The target is an MGMT family protein from a Kofleriaceae bacterium, and the sequence used here may cover just one domain of it.

Target sequence: MAKTAIAKRDQAPPPRVEVITVAEPGAPVGRRLIASPLAVERIIRAVPEGRVVTTSALCAALARDHRADYTCPSTTATFLDIVAEAAEEDRAAGRGPVAPYWRVVRDDGALLDTLPGGVTAQARALDREGVVVLRLGATPRVTEVDHFAWSPPPAARRPARQHRR

The binder is a nanobody of 123 residues, starting from this sequence: QVQLVESGGGLVQAGGSLRLSCAASGRTSSIYIMAWFRQAPGKEREFVAAVYRSGNTAYADSVKGRFTISRDNAKNTVFLQMNSLKPEDTAVYYCAASTEEFILTGDDDGVYWGQGTQVTVSS

Backbone model:
Amino acid sequence: MAKTAIAKRDQAPPPRVEVITVAEPGAPVGRRLIASPLAVERIIRAVPEGRVVTTSALCAALARDHRADYTCPSTTATFLDIVAEAAEEDRAAGRGPVAPYWRVVRDDGALLDTLPGGVTAQARALDREGVVVLRLGATPRVTEVDHFAWSPPPAARRPARQHRR
Amino acid sequence: QVQLVESGGGLVQAGGSLRLSCAASGRTSSIYIMAWFRQAPGKEREFVAAVYRSGNTAYADSVKGRFTISRDNAKNTVFLQMNSLKPEDTAVYYCAASTEEFILTGDDDGVYWGQGTQVTVSS
Repeated sequence: MAKTAIAKRDQAPPPRVEVITVAEPGAPVGRRLIASPLAVERIIRAVPEGRVVTTSALCAALARDHRADYTCPSTTATFLDIVAEAAEEDRAAGRGPVAPYWRVVRDDGALLDTLPGGVTAQARALDREGVVVLRLGATPRVTEVDHFAWSPPPAARRPARQHRR
Repeated sequence: QVQLVESGGGLVQAGGSLRLSCAASGRTSSIYIMAWFRQAPGKEREFVAAVYRSGNTAYADSVKGRFTISRDNAKNTVFLQMNSLKPEDTAVYYCAASTEEFILTGDDDGVYWGQGTQVTVSS
């Protein structure tokens, strides 16, 4: 039986930090976080309606909250895809509110074509929240991304329940 | 299709104000976004402001706080109130309407353009 996205999210290994002692492409020396879909989802659920979080800010908040120096953007994107698919499984089952994954954009405001329903669905979801999306070139993007960008605050203390799931 | 007629351009002293209007006609029920662009001599056309069917608005950084876009929902008319005008605002201002959820620059079939109205801001 193929795993649901909810199962992939919930059964993923917990976040851990690796120490990189020899630099490799995409893996500088330092403490690298291997996050999880649940860690990504927790931050996404905190993004306020009408705001967005950039992929760099998401990665920075993940690393900071786990006392690491960085986390891999491509791995974070894979976890985001799992969170987004799990949110759509929740929506189809009538469960809500779902994780607001449409609030994640690239650093220049570009929309993410890998999310459910593609860039058109994301643009509609953002427009409903007053976040203005415009396509002036090849890729739709949030206009004035700095205006809508939200910086996740430092986690003062993590609730123990979030890690037991 | 959709036709757009701009009005309200002219000559104004720096610090002054102008109000541009753009009336859409034709298949206006399909219009999702109405917008203003401008083009100064020797420069590429640049985005100024947009208003969506939802009521959301967007502005270029260079005009934010000075320009206000608004839409008459009943008439498919968009207005651009331009205050605190500067010589660098001198340009031909173009109205655009998109029947797509996004405005696509250039020659896309779903984007319609007016002929433009000149705004000249003297020092």

The site on the target is mostly loop: a stretch from Gly130 to Leu136, rich in valine and leucine but including Arg135, together with Thr143 and Glu144. Helices contribute Ala123, Arg124, Asp127 and Phe148. Numbering runs sequentially along each chain, with no antibody scheme applied. All structures and binding effects described here are computed, and only experiments could confirm them.

In the starting design, which is the first baseline, framework residues Phe37 and Phe47 cover the target's Leu136, with Phe47 also on Leu134, while the binder's Lys64 forms a salt bridge with target Glu144. CDR2 lies over target Val132 and hydrogen-bonds to Asp127. In CDR3, Glu101 pairs with target Arg124, and Phe102 sits between helix and loop. Each mutant is made from, and compared with, the baseline, meaning the best design so far.

The first mutant is Ser98Asp, at a CDR3 serine that has no steady contact with the target. The binder is predicted to be looser than the baseline. No reliable bound pose emerges, so contacts cannot explain the loss; a new charge at the base of CDR3 may disturb that loop.

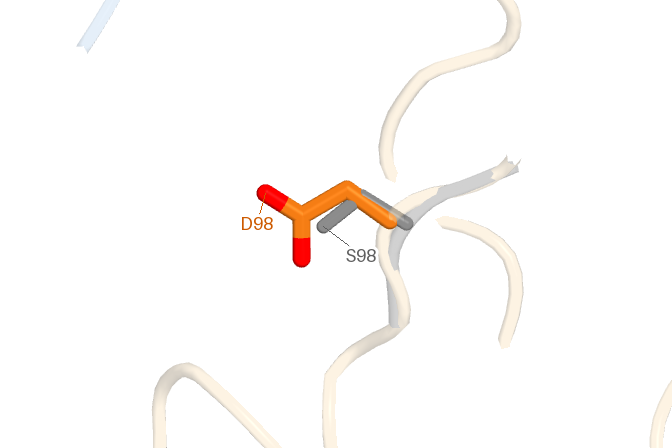
Ser98Asp laid onto the baseline pose, with the old side chain gray and the new one orange; target residues, blue in close-ups, are too distant to be drawn here. The close-ups each come from a single predicted structure, whose polar contacts are dashed; the description keeps to bonds found in a majority of the models.

Ser29Phe puts a large aromatic ring in CDR1, replacing another serine with no lasting target contact. Given this replacement, the nanobody is expected to bind worse. The mutant cannot be placed on the target with confidence, and the cause is unclear.

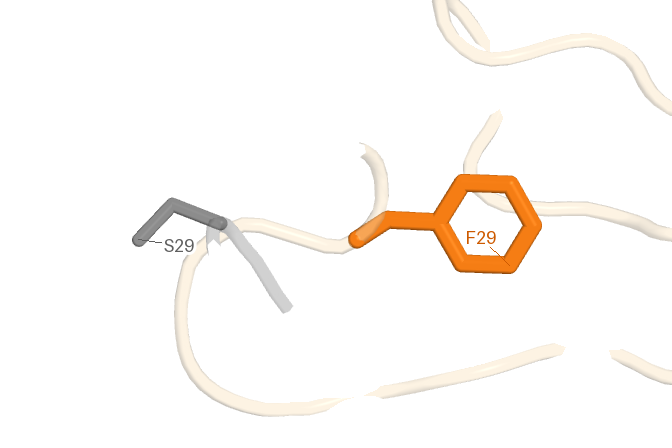
Ser29Phe laid onto the baseline pose, with no target residue near enough to draw.

Ile103Val trims one carbon from a CDR3 residue that only grazes target Arg135. The replacement seems to enhance predicted affinity, and it enters the baseline. Val103 now rests against Arg135, and the binder's Thr105 gains packing with target Arg135 and Gly137. The shorter side chain may let this part of CDR3 settle closer to the target loop.

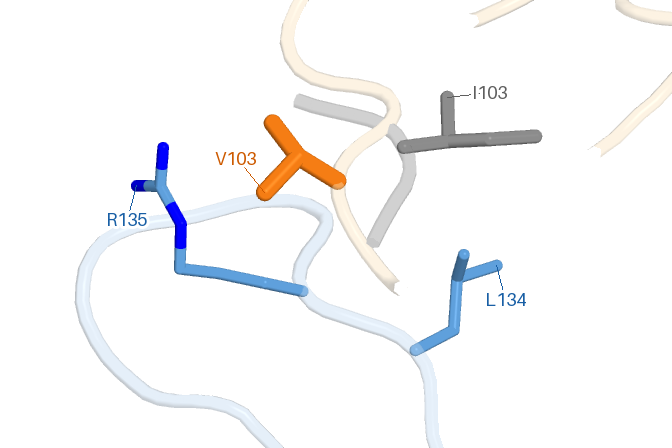
Ile103Val beside target Leu134 and Arg135.

Phe102Ile replaces the CDR3 ring that, in this baseline, lies against target Ala123, Arg124, Asp127 and Val133 while its backbone hydrogen-bonds to that of Arg135. The modelled binder is far looser than the baseline. It has no dependable pose, and a plausible reading is that a short, branched side chain cannot span the space between helix and loop as a flat ring does.

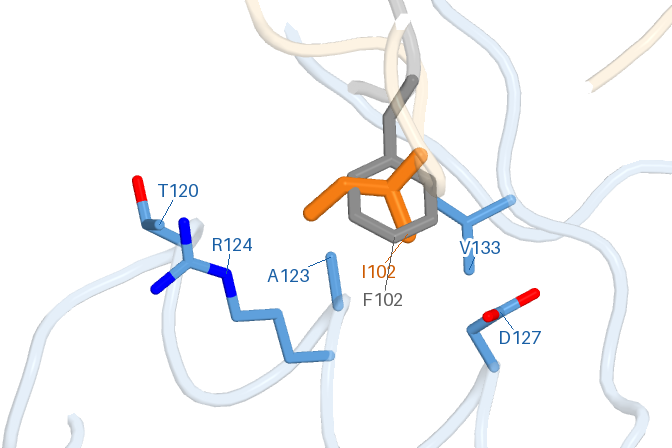
Phe102Ile with target Thr120, Ala123, Arg124, Asp127 and Val133.

Asn56Asp + Phe102Met + Thr105His alters that same ring and two other contact residues. Asn56 in CDR2 hydrogen-bonds to target Asp127 and touches Gly130 and Val132, while Thr105 in CDR3 lies along target Arg135, Leu136 and Gly137. With all three replacements, the nanobody is predicted to bind far worse. No convincing complex results. Asp56 could repel target Asp127, and Met102 gives up the ring, but the effects cannot be separated.

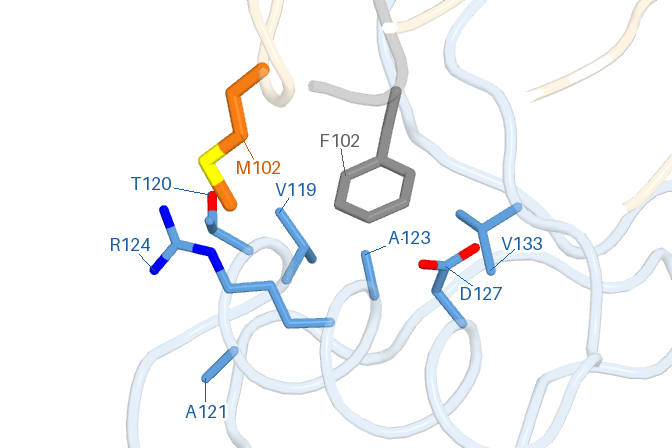
Phe102Met laid onto the baseline pose, near target residues including Ala123, Arg124, Asp127 and Val133.

Thr105Trp on its own puts the largest side chain where threonine meets target Arg135, Leu136 and Gly137. It appears to diminish computed affinity sharply. The bound arrangement is uncertain; perhaps the indole is hard to accommodate with the rest of the binder seated as it is in this baseline.

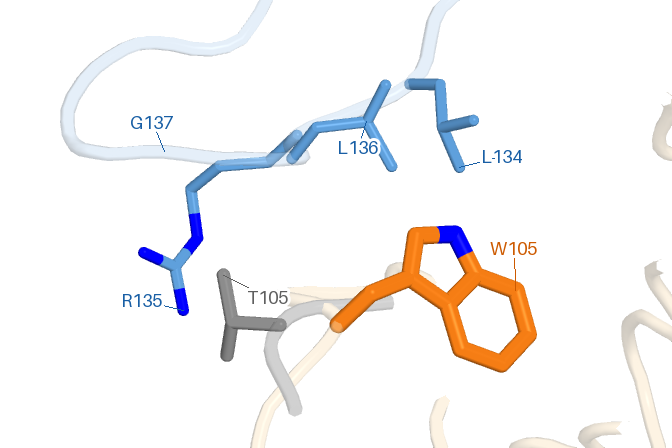
Thr105Trp laid onto the baseline pose, beside target Leu134, Arg135, Leu136 and Gly137.

Tyr52Asn + Val103Ile + Thr105Trp combines that tryptophan with a return to isoleucine at 103 and a smaller residue in CDR2. Beforehand, Tyr52 leans on target Val132 and hydrogen-bonds to the backbone of Val133, Val103 meets target Arg135, and Thr105 runs along target Arg135 to Gly137. This binder is predicted to be far tighter, and it becomes the baseline with all three replacements.

The contacts of CDR2 are rearranged. Asn52 and Asn56 both hydrogen-bond to the backbone of target Gly130, while Ser54 and Asn56 give up their bonds to target Asp127. The binder's Ala50 now reaches target Leu134, and its Ala58 reaches target Glu144. Ile103 only brushes target Leu134 and Arg135, and Trp105 only brushes Arg135. Removing the bulky tyrosine may let the binder reseat itself in a way that also accommodates tryptophan, though no single replacement can take the credit. Evidently a replacement that is costly alone can belong to a favorable combination.

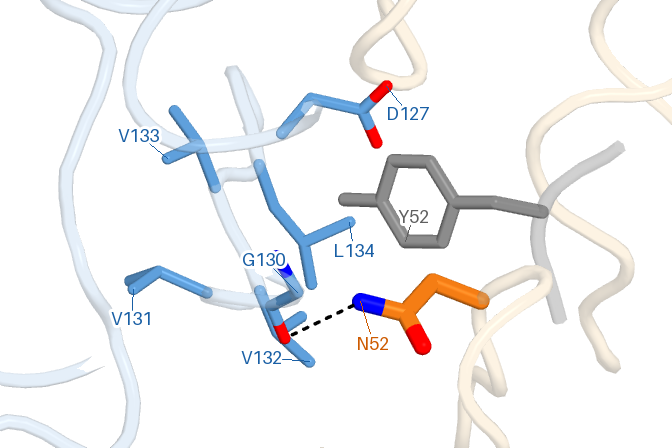
Tyr52Asn with target Asp127 and the loop from Gly130 to Leu134.

Tyr59Leu changes a CDR2 residue that hydrogen-bonds to target Glu144 through its backbone. With leucine here, the nanobody is expected to bind better, and the replacement is carried forward. The backbone bond persists and no new contact appears, so the contacts leave this gain unexplained.

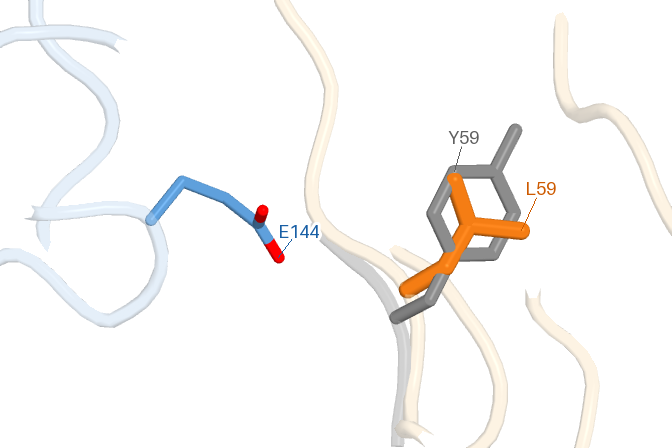
Tyr59Leu beside target Glu144.

Ile33Asn makes a polar residue of a CDR1 side chain that sits against target Leu134. It seems to lower predicted affinity. Asn33 leaves the leucine and makes only glancing contact with target Asp127, so the likely cost is a hydrophobic contact lost with little in return.

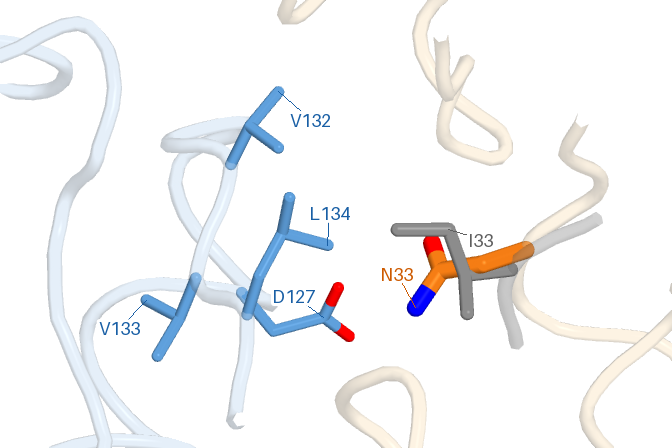
Ile33Asn with target Asp127, Val132, Val133 and Leu134.

Asn52Phe + Ala58Ser + Asp107Tyr spans two binder loops. Asn52 bonds to the backbone of target Gly130 and touches Val132, Ala58 rests on target Glu144, and Asp107 in CDR3 just reaches target Arg135. The computed binder is much looser than the baseline. Its pose is unresolved. Phenylalanine cannot make the side-chain hydrogen bond of Asn52, which is one possible cause, but the other replacements may contribute.

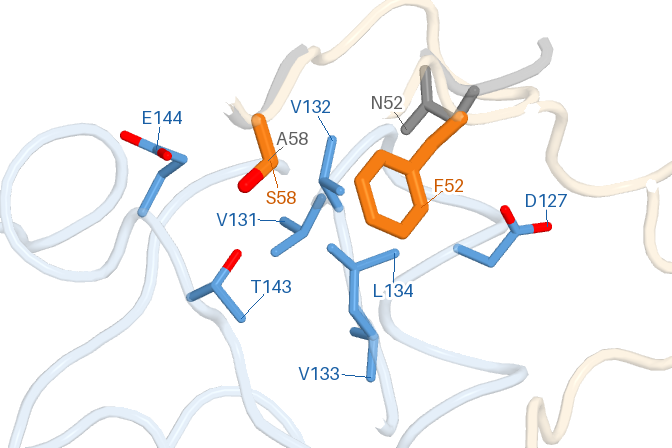
Asn52Phe + Ala58Ser laid onto the baseline pose, with target Asp127, Val131 to Leu134, Thr143 and Glu144.

Asn56Trp enlarges the other CDR2 asparagine, which now bonds to the backbone of target Gly130 and lies against Phe148. If the binder is given this tryptophan, it is predicted to bind far worse. No trustworthy pose is found. The indole is probably too large to reproduce the close approach of a small amide to the target backbone.

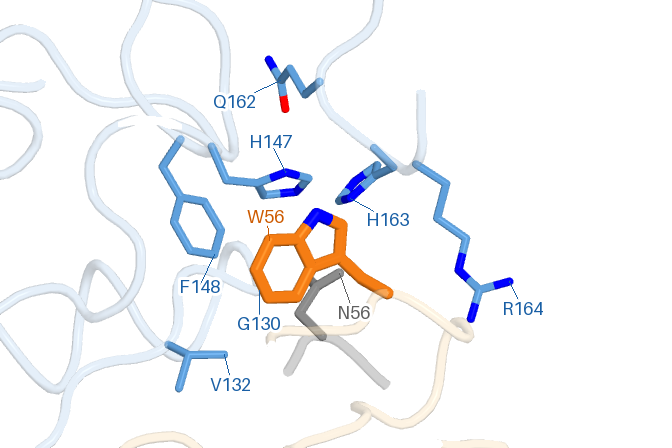
Asn56Trp among target residues including Gly130, Val132, His147 and Phe148.

Asn52Tyr + Phe102Pro + Asp107Asn restores the original tyrosine in place of the asparagine at target Gly130 and Val132, removes the ring resting on target Ala123, and neutralizes an aspartate at the edge of target Arg135. Together they appear to cut modelled affinity severely. There is no reliable complex to inspect. Tyrosine could undo the new seating of CDR2, and proline both loses the ring and constrains CDR3, but neither effect is isolated.

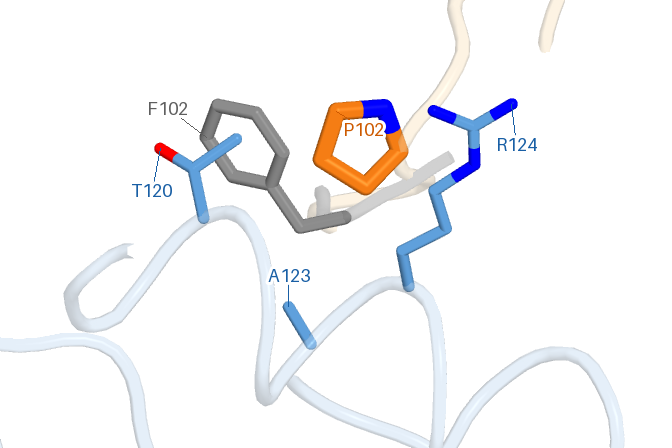
Phe102Pro with target Thr120, Ala123 and Arg124.

Leu59Pro revisits the residue whose backbone hydrogen-bonds to target Glu144. The binder is predicted to be far looser than the baseline. Pro59 keeps only a faint contact with Glu144, and a new contact between binder Phe102 and target Pro140 does not compensate. Proline lacks the backbone NH that tyrosine and leucine can both donate, which probably explains the lost bond and much of the penalty.

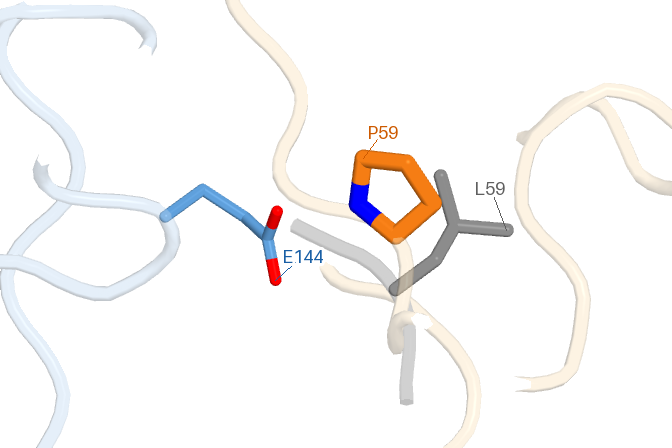
Leu59Pro beside target Glu144.

Tyr32Trp + Asn56Arg + Leu59Ile changes a CDR1 tyrosine that skims target Asp127, the asparagine at target Gly130 and Phe148, and the leucine bonded to target Glu144. Given this set, the nanobody is expected to bind much worse. Its position on the target is uncertain. A long arginine at 56 may fit as poorly as tryptophan seems to, although the other two replacements are not tested alone.

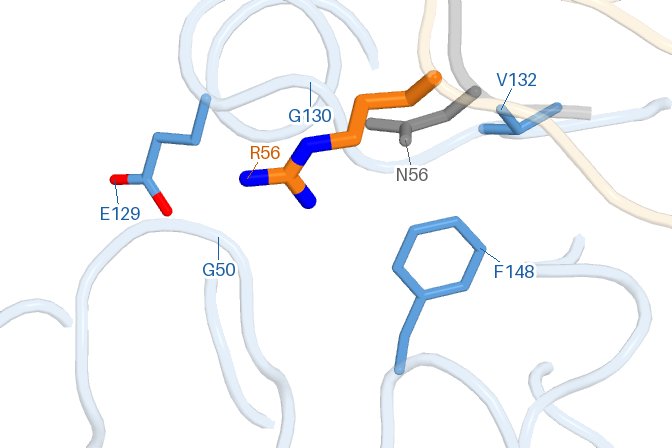
Asn56Arg with target Gly50, Glu129, Gly130, Val132 and Phe148.

Phe102Tyr adds a hydroxyl to the CDR3 ring that rests on target Ala123. It seems to leave predicted affinity about intact, and the baseline keeps phenylalanine. Tyr102 touches target Ala123, Val133, Leu134, Arg135 and Pro140, yet the wider contact brings no clear gain. Set beside Phe102Ile in an earlier baseline, this suggests that the aromatic ring is what matters.

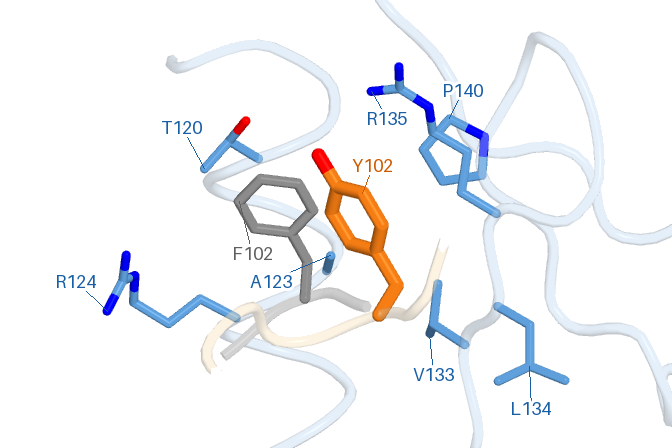
Phe102Tyr with target residues including Ala123, Val133, Leu134, Arg135 and Pro140.

Ile33Phe + Leu104Glu + Asp107Asn replaces the isoleucine on target Leu134, a CDR3 leucine lying against target Arg135, and the aspartate that grazes that arginine. The modelled binder is looser than the baseline. Phe33 still meets Leu134, and Glu104 keeps its packing with Arg135 and adds a salt bridge, while Asn107 has no steady contact. Elsewhere, binder Phe102 gains target Pro140, but binder Phe37 loses target Leu136. The salt bridge may not repay the lost hydrophobic packing and the cost of drawing a charge out of water, though each replacement's share is unknown.

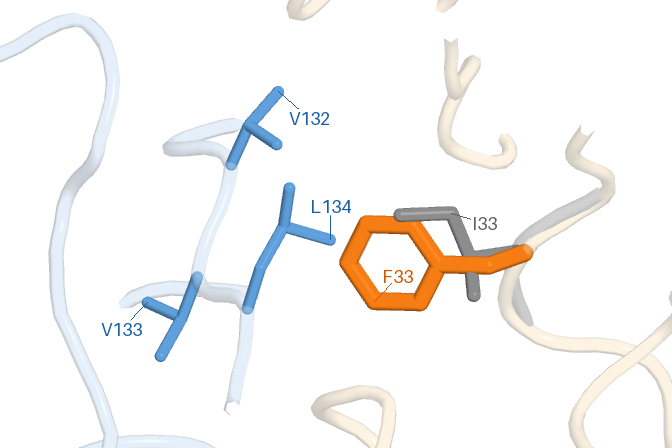
Ile33Phe with target Val132, Val133 and Leu134.

Asn52Arg puts a long, charged side chain where asparagine bonds to the backbone of target Gly130 and touches Val132. With arginine here, the nanobody is predicted to bind far worse. No pose can be assigned confidently. Arginine can donate hydrogen bonds too, so its size or charge is the likelier problem beside this largely nonpolar loop.

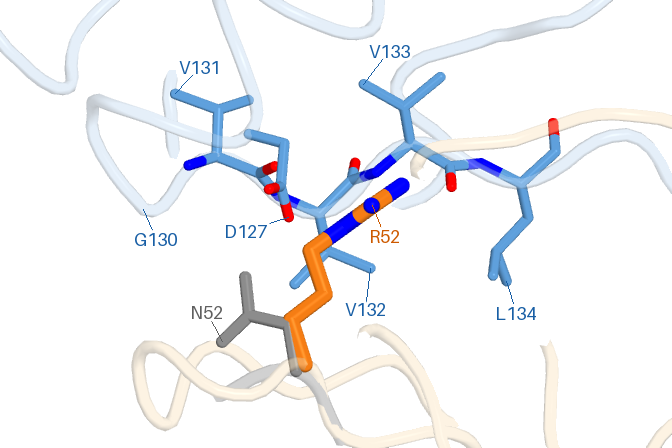
Asn52Arg laid onto the baseline pose, with target Asp127 and Gly130 to Leu134.

Asn52Phe, this time alone, exchanges the same asparagine at target Gly130 and Val132 for a nonpolar ring. It appears to diminish computed affinity greatly. The mutant has no dependable pose, and this replacement alone could account for the loss in the earlier triple that contains it. Every larger residue tried in place of Asn52 is consistent with a tight space that favors a small polar side chain.

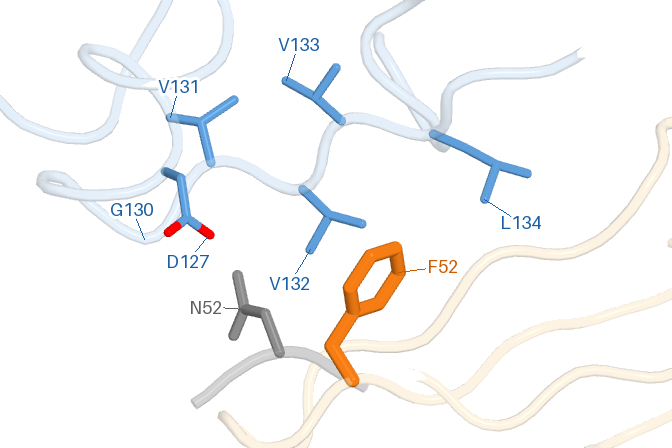
Asn52Phe with target Asp127 and the loop from Gly130 to Leu134.

The best design overall is the starting nanobody with Tyr52Asn + Tyr59Leu + Thr105Trp, position 103 having returned to isoleucine. It is predicted to bind far better than the start, and its interface is modelled with confidence.

Final sequence: QVQLVESGGGLVQAGGSLRLSCAASGRTSSIYIMAWFRQAPGKEREFVAAVNRSGNTALADSVKGRFTISRDNAKNTVFLQMNSLKPEDTAVYYCAASTEEFILWGDDDGVYWGQGTQVTVSS

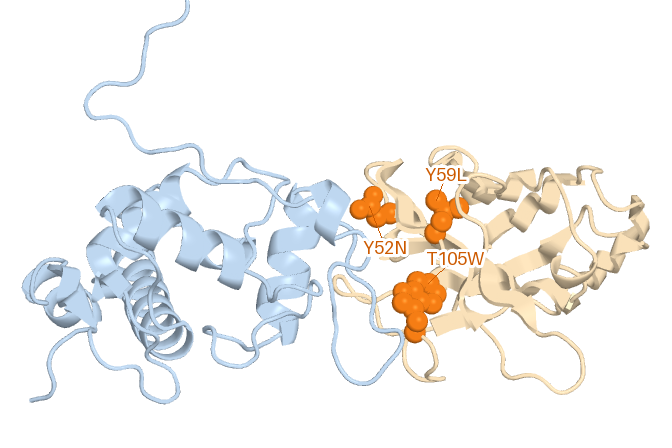
The whole final complex, with the target pale blue, the binder pale orange, and the side chains of Asn52, Leu59 and Trp105 as orange spheres.

The predictions favor a binder that covers the target's loop with hydrophobic side chains and places polar contacts around it. Binder Ile33, Phe47 and Ala50 cover target Leu134, while Phe37, Phe47 and Trp105 cover target Leu136. In CDR2, the preference is for small amides at 52 and 56 that reach the backbone of target Gly130, and for a free backbone NH at 59 facing target Glu144, with leucine preferred to tyrosine. In CDR3, it is for an aromatic ring at 102, either phenylalanine or tyrosine, against target Ala123. In the final model, binder Ile103 touches target Val133 and pairs its backbone with that of Arg135, against which binder Leu104 and Trp105 also lie. Salt bridges from binder Glu101 to target Arg124 and from binder Lys64 to target Glu144 are present at both start and finish, though no mutant tests them.

The predictions argue against bulky residues at binder positions 52 and 56, proline at 59, loss of the ring at 102 and a polar asparagine at 33. They also disfavor Ser29Phe and Ser98Asp, although neither serine steadily touches the target, and an added salt bridge to target Arg135 is no guarantee of a gain. Trp105 is favored only in the company of Asn52 and Ile103, so those three are best kept together.